User: The target is a BON domain-containing protein from Pontibacter, possibly just one domain of it: MGKRQIRIYRNQLADHLPDLLQQLTVQVVLRNRVVVQGVLQHVSVQELELLDGRRHKHTIPVPEVEEVIYDIEAPY

The starting design is an 83-residue minibinder: MKKIYKAKIKDEDGEPFKWLSDDEDGSNNYLAVEEDGTIYFTDSPYEDNPLLSIRRDSAEEPDGLTFSIDGVEYIVEVVEELN

Structure prediction before any mutation:
């Protein structure tokens, strides 16, 4: 039983909306090397809305995003 | 071995960084600096689930480090080294 890391780049976000919104914790990697962790609540062409582990909501402009990363559990 | 720091994090206007804590003086910020230079930001010295991290090439003390979120630049002031 292992985990697979999925990486979705900024220009592919719209193609993966169901996966991004499945309520898994993601890492949003920004172009300036900052990484924000939380659960995506909304994804649009203009911005991401992320709920962090302290239940604070953050709005991240899509142009600032490099990629979104999350893990899925692989079957064994 | 990672190094753990307590820090104050404020913007250029002196407003505290509130992603980790609602403290008005920005004093409940903790940084865990890994050997590879990655910094994890938490509101506790015993990091379990970091909300924010920064990828760096250096594991040096992060005093004076700046980072930007939502167009706001923040500055880290290290207050105490915990280990």
């Amino acid at each position: 039983m292992g985990k697979r890391q999925i990486r979705i780049y900024r220009n592919q976000l719209a193609d993966h909306l169901p996966d991004l919104l499945q309520q898994l914790t993601v890492q949003v990697v920004l172009r300036n090397r900052v990484v924000v962790q939380g659960v995506l609540q909304h994804v649009s062409v203009q911005e991401l809305e992320l709920l962090d582990g302290r239940r604070h909501k953050h709005t991240i402009p899509v142009p600032e995003v490099e990629e979104v990363i999350y893990d899925i559990e692989a079957p064994y | 071995m990672k190094k753990i720091y307590k820090a104050k994090i404020k913007d250029e206007d002196g407003e505290p960084f509130k992603w980790l804590s609602d403290d008005e003086d920005g004093s409940n910020n903790y940084l865990a600096v890994e050997e590879d230079g990655t910094i994890y930001f938490t509101d506790s010295p015993y990091e379990d689930n970091p909300l924010l991290s920064i990828r760096r090439d250096s594991a040096e003390e992060p005093d004076g480090l700046t980072f930007s979120i939502d167009g706001v630049e923040y500055i880290v002031e290290v207050v105490e080294e915990l280990n």

Where do they meet?

Model: All structures and binding outcomes here are computed predictions, with nothing measured experimentally. The binder's fourth strand and flanking loops pair backbone to backbone with the target's R33 to Q37 strand, which carries three valines. Binder loops also reach the target's R54 and H58. Each trial is compared with the parent, the best design so far, which only an improvement displaces.

User: The first trial is L20F, F67Q and I69L. The binder's loop residue L20 hydrogen-bonds through its backbone to target R54. On strand 5, F67 grazes target V34 and I69 rests against it. Is this an improvement?

Model: No, it's a predicted step backward. No reliable bound structure emerges. Polar glutamine may suit the valine poorly, but the three effects can't be separated.

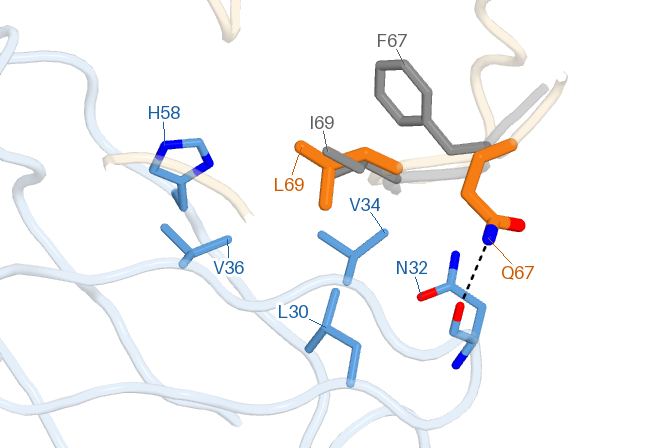
Binder I69L and F67Q by target V34 and V36, with old side chains gray, new ones orange and target residues blue. The close-ups each come from a single predicted structure, whose polar contacts are dashed; the discussion ignores those that don't recur across predictions.

User: Next are P50L, R55N and F67L. The binder's loop residue P50 makes a backbone hydrogen bond to target Q37, and F67 skims V34. Its loop residue R55 lies across target V29 and V35 and pairs backbones with R33, near the like-charged R7. What outcome is expected?

Model: Likely much impaired, with no dependable placement. Asparagine may be too short to cover those valines.

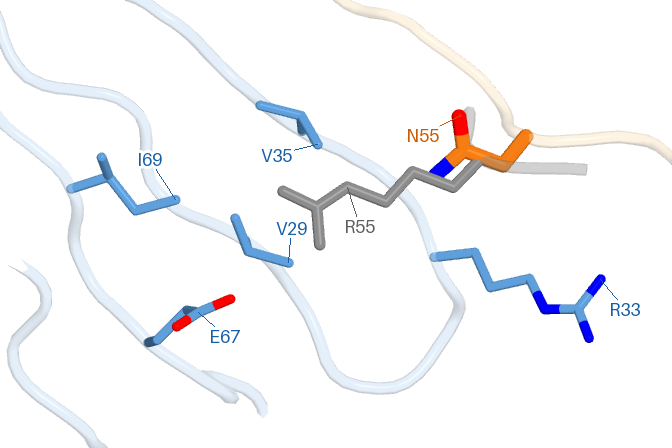
Binder R55N near target V29, R33 and V35.

User: Evaluate K18I, R55V and F67W. The binder's loop residue K18 brushes target H56, R55 covers V29 and V35, and F67 grazes V34.

Model: It probably underperforms the parent by far. The complex is uncertain, but valine lacks arginine's reach, and tryptophan may crowd its surroundings.

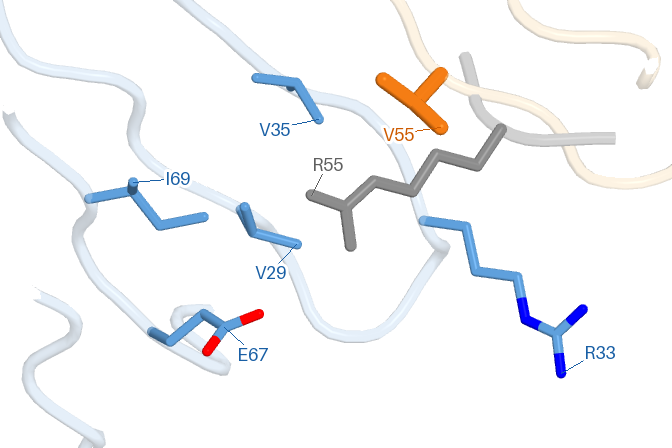
Binder R55V near target V29, V35 and E67.

User: Take L51V, S53V and R55A. The binder's loop residue L51 pairs backbones with target Q37 and leans on D52, G53 and R54. S53, on strand 4, pairs with target V35, and R55 covers V29 and V35. Enhancing or reducing for affinity?

Model: Expected to be strongly reducing, with no settled pose. Backbone bonds could survive these replacements, so altered side-chain packing is a plausible cause.

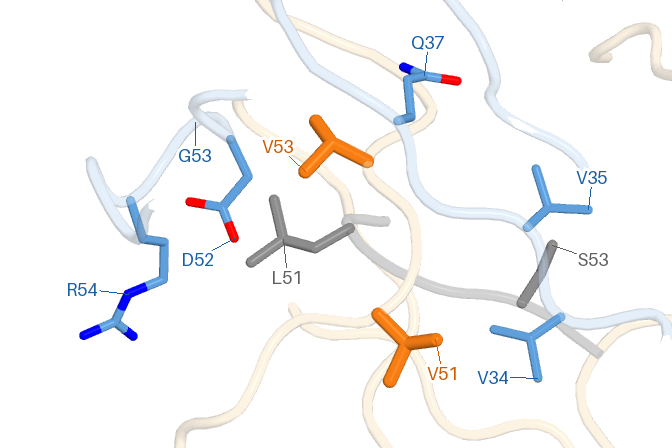
Binder L51V and S53V along target V35, Q37 and D52.

User: Consider L20V, N49H and L51K. The binder's L20 backbone bonds to target R54, loop residue N49 bonds to Q37, and L51 lies against D52 through R54. Claim: variant and parent bind about equally. True or false?

Model: False; the variant is predicted to bind far worse. Its position is unresolved, though lysine could bring an unfavorable positive charge near target R54.

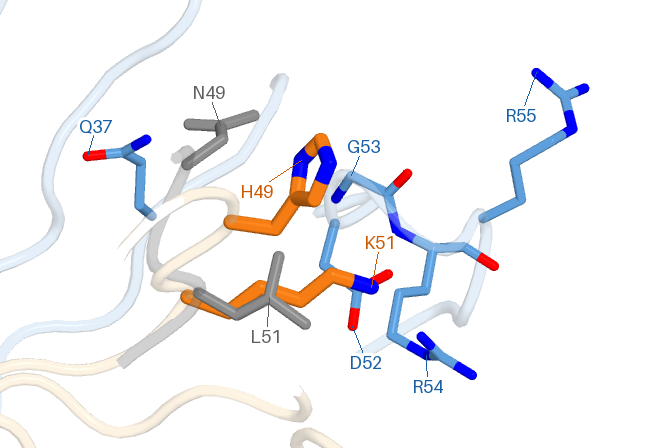
Binder L51K and N49H near target Q37 and R54, with the variant laid onto the parent's pose.

User: Now G26V, A32H and L51D. The binder's G26, in a loop, and A32, on strand 2, have no steady target contact. L51 pairs with target Q37 and leans on D52 through R54. Is this an improvement?

Model: Yes, a predicted improvement, and it becomes the parent. Binder D51 keeps the Q37 pairing and hydrogen-bonds to the target's G53 backbone, although it sits against the like-charged D52 and binder N49 loses its bond to Q37. An acid may suit the loop bearing target R54. V26 and H32 make no steady contact but could contribute through the binder's fold.

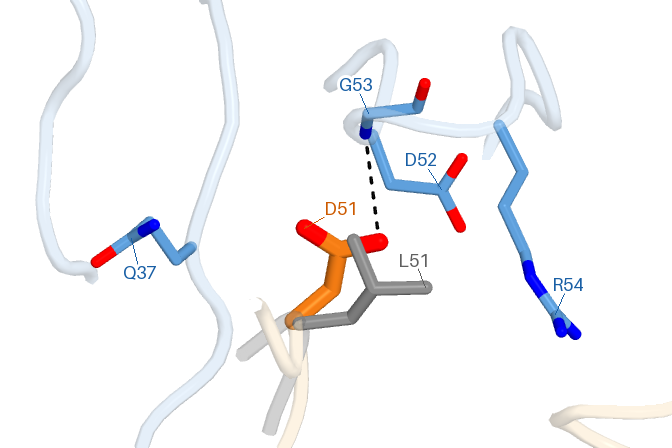
Binder L51D beside target D52, G53 and R54.

User: What is expected of I54Q, R55Q and G71Y? The binder's I54, on strand 4, rests on target V34, and loop residue G71 grazes E64. R55 keeps its earlier contacts and here forms a salt bridge with target E67.

Model: Likely much impaired, without a trustworthy complex. The glutamines remove a hydrophobic partner for target V34 and the charge facing E67, and either could matter.

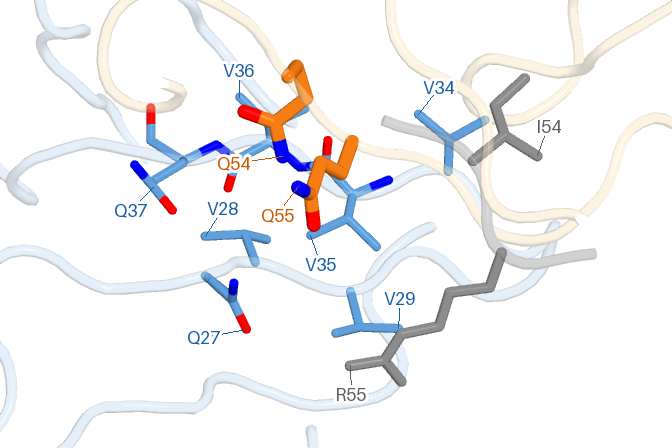
Binder R55Q and I54Q near target V29, V34 and V35, with the variant overlaid on the parent's pose.

User: Evaluate D22N and R55Y. The binder's loop residue D22 touches and hydrogen-bonds to target H56, while R55 covers the valines and bridges to E67.

Model: It probably falls far below the parent. Binder N22 lies against target R54 instead. Y55 retains the valine packing and backbone pairing with R33, but loses the salt bridge and another hydrogen bond to R33. Packing alone may be insufficient here, though D22N could share the blame.

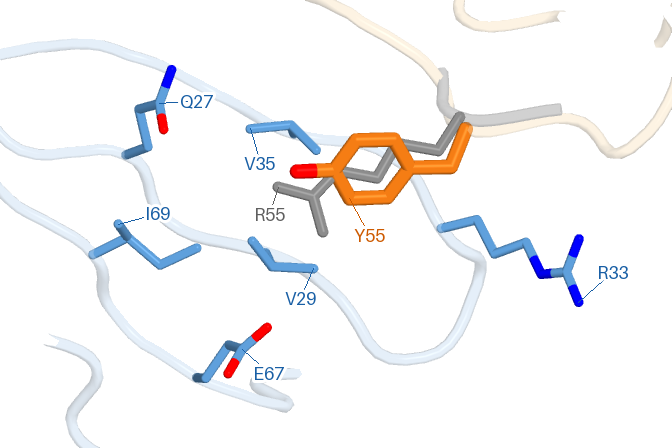
Binder R55Y among target V29, R33, V35 and E67.

User: Then W19M, P50L and S53R. The binder's loop residue W19 sits on target V36 and H58, P50 now just brushes Q37, and S53 pairs with V35. Enhancing or reducing?

Model: Expected to be sharply reducing, with no clear docking. Methionine gives up a broad aromatic face, and arginine may be too bulky at the strand pairing.

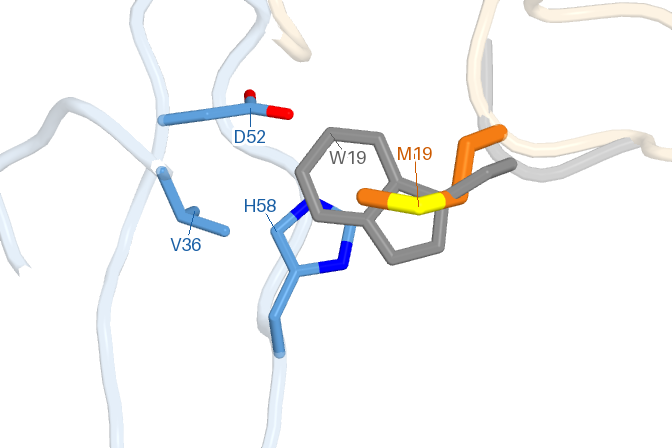
Binder W19M near target V36 and H58, with the variant superimposed on the parent's pose.

User: Take P50Q, L52G and F67Y. The binder's P50 grazes target Q37, L52 on strand 4 skims V34 through V36, and F67 brushes V34. Claim: this binds about as well as the parent.

Model: False; predicted binding is far worse, and the pose is unreliable. Such light contacts explain little, but glycine may loosen the pairing strand.

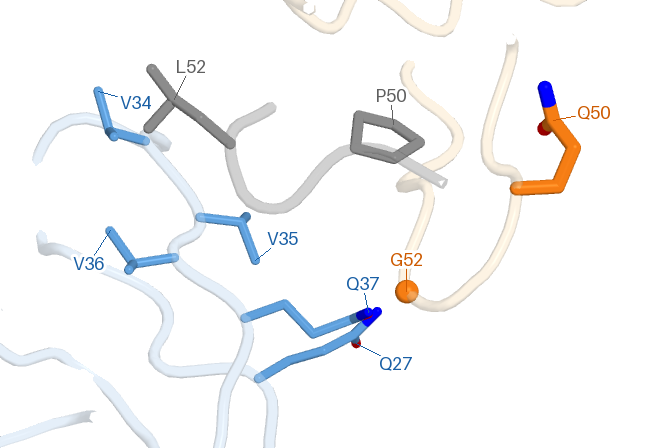
Binder L52G and P50Q along target V34 to Q37, with the variant laid onto the parent's pose.

User: Next, E15N, W19Y and S68A. The binder's loop residue E15 has no steady contact, W19 rests on target V36 and H58, and S68 on strand 5 makes a backbone hydrogen bond to N32. An improvement?

Model: No, a large predicted step backward, with no convincing complex. Tyrosine, like methionine, may cover too little of tryptophan's patch, though neither is tried alone.

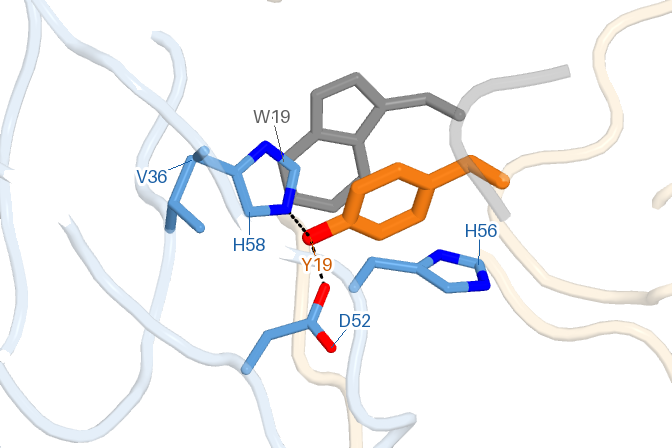
Binder W19Y near target V36, H56 and H58.

User: What is expected of E47D, S53V and I54V? The binder's loop residue E47 forms a salt bridge with target R54, S53 pairs with V35, and I54 rests on V34.

Model: Likely much impaired, and the placement is uncertain. The shorter side chains at binder positions 47 and 54 may miss their partners, while valine adds a branch at 53.

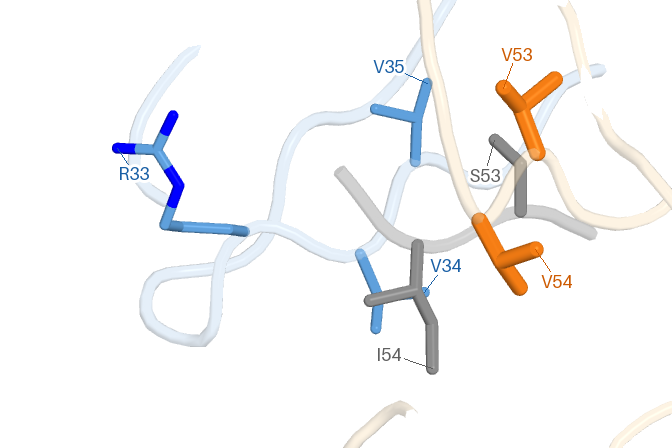
Binder S53V and I54V beside target R33, V34 and V35.

User: Evaluate E47Q, D51Y and S53Q. The binder's E47 bridges to target R54, D51 bonds to Q37 and G53, and S53 pairs with V35.

Model: It probably underperforms the parent. Binder Y51 touches and hydrogen-bonds to target R54, Q53 bonds to Q27 and rests on V35, and both keep their backbone pairing. But Q47 loses steady contact, and binder W19 and D22 lose their holds on target V36 and H56. The new contacts may not repay removing two acids near R54.

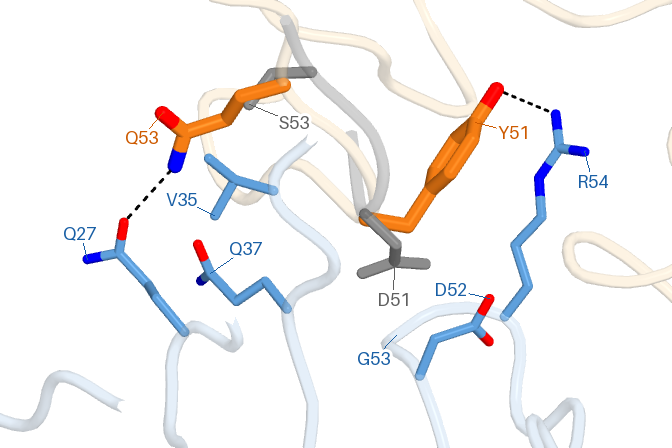
Binder D51Y and S53Q near target Q27, V35 and R54.

User: Now T42L and L52I. The binder's T42, on strand 3, has no steady contact, and L52 skims target V34 through V36. Enhancing or reducing?

Model: Expected to be enhancing, so this is the new parent. Binder L42 grazes target R54, and I52 brushes V35 and H58. Binder W19 shifts from target V36 to H56, S21 makes a backbone bond to H56 as D22 loses its own, and D51 settles against G53. The new side chains touch little, so any benefit may be indirect, perhaps through isoleucine's preference for strands.

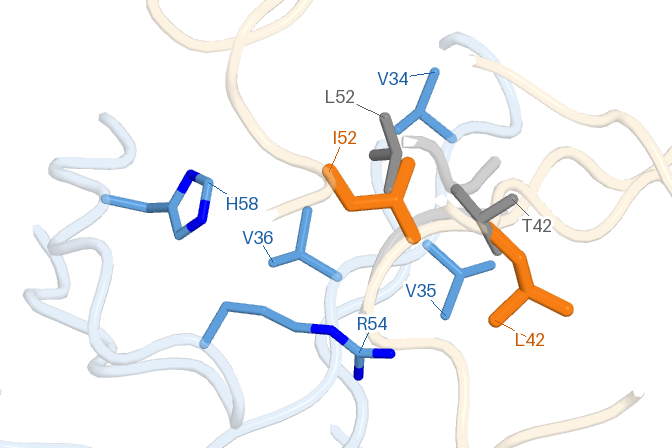
Binder L52I and T42L near target V35, R54 and H58.

User: Consider P50S, I69L and D70E. The binder's P50 grazes target Q37 and R54, I69 skims V34 and H58, and loop residue D70 touches and hydrogen-bonds to H58. Claim: this binds about as well as the parent.

Model: False; it is predicted to bind better and becomes the parent. Binder E70 keeps both H58 contacts and adds a hydrogen bond to the target's T59 backbone, plausibly through its extra length. S50 brushes target Q37, and L69 grazes L30, V34 and V36. Binder F67 now packs against V34, W19 gains a backbone bond to H56, and D43 bridges to R54 as D51 lets go of it. I69L also appears in the first, weaker variant, so its own contribution is unclear.

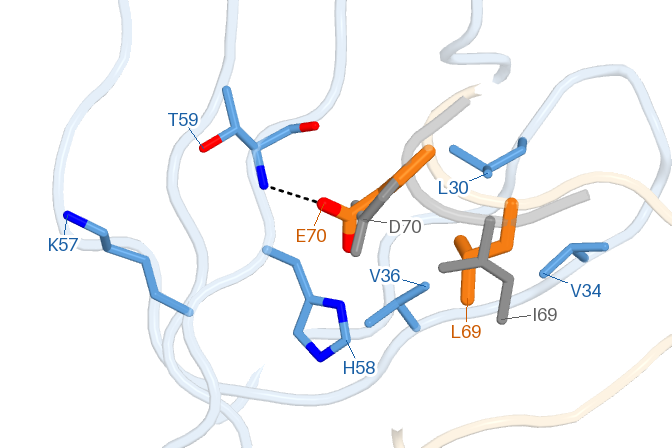
Binder D70E and I69L near target V34, H58 and T59.

User: Take L20A and D51K. The binder's L20 backbone bonds to target R54, while D51 pairs with Q37, bonds to G53 and sits against D52. An improvement?

Model: No, a large predicted step backward. Binder A20 loses steady contact, and W19 loses its bond to target H56. K51 retains the Q37 pairing but not the G53 bond, and forms no salt bridge with D52. New packing by binder D22 on target R54 and I52 on V36 apparently doesn't compensate. Lysine may again suit R54's neighborhood poorly, though both lysine variants also replace L20.

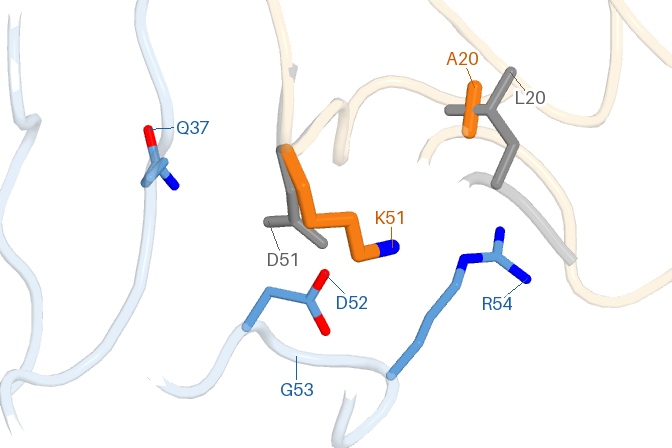
Binder D51K and L20A near target D52, G53 and R54.

User: Which design is best overall, and what does this target want?

Model: The best carries G26V, A32H, T42L, P50S, L51D, L52I, I69L and D70E: MKKIYKAKIKDEDGEPFKWLSDDEDVSNNYLHVEEDGTIYFLDSPYEDNSDISIRRDSAEEPDGLTFSLEGVEYIVEVVEELN

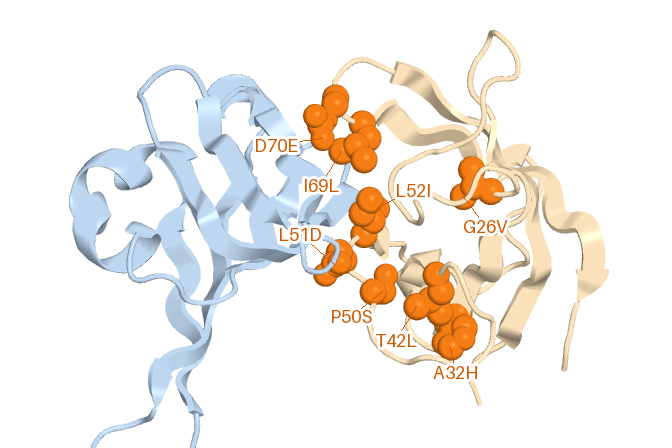
The final complex, with the target pale blue, the binder pale orange and side chains that differ from the start as orange spheres.

It is predicted to bind far better than the start, with a confidently modelled interface. No replacement is tried alone, so individual preferences remain inferences.

The predictions favor backbone pairing from binder positions 51, 53 and 55 to target Q37, V35 and R33. They favor small serine at 53 and arginine at 55, whose long side chain covers target V29 and V35 and bridges to E67. Acids suit the target's basic and histidine residues: binder D43 and E47 for R54, D57 for R33, D22 for H56 and E70 for H58, with D51 bonding to the G53 backbone. Binder W19 supplies a broad ring against both histidines, L20 holds target R54 through its backbone, and F67 covers V34.

The predictions argue against replacing the binder's R55, W19, L20 or F67, enlarging S53, shrinking or polarizing I54, and placing glycine at 52 or lysine at 51.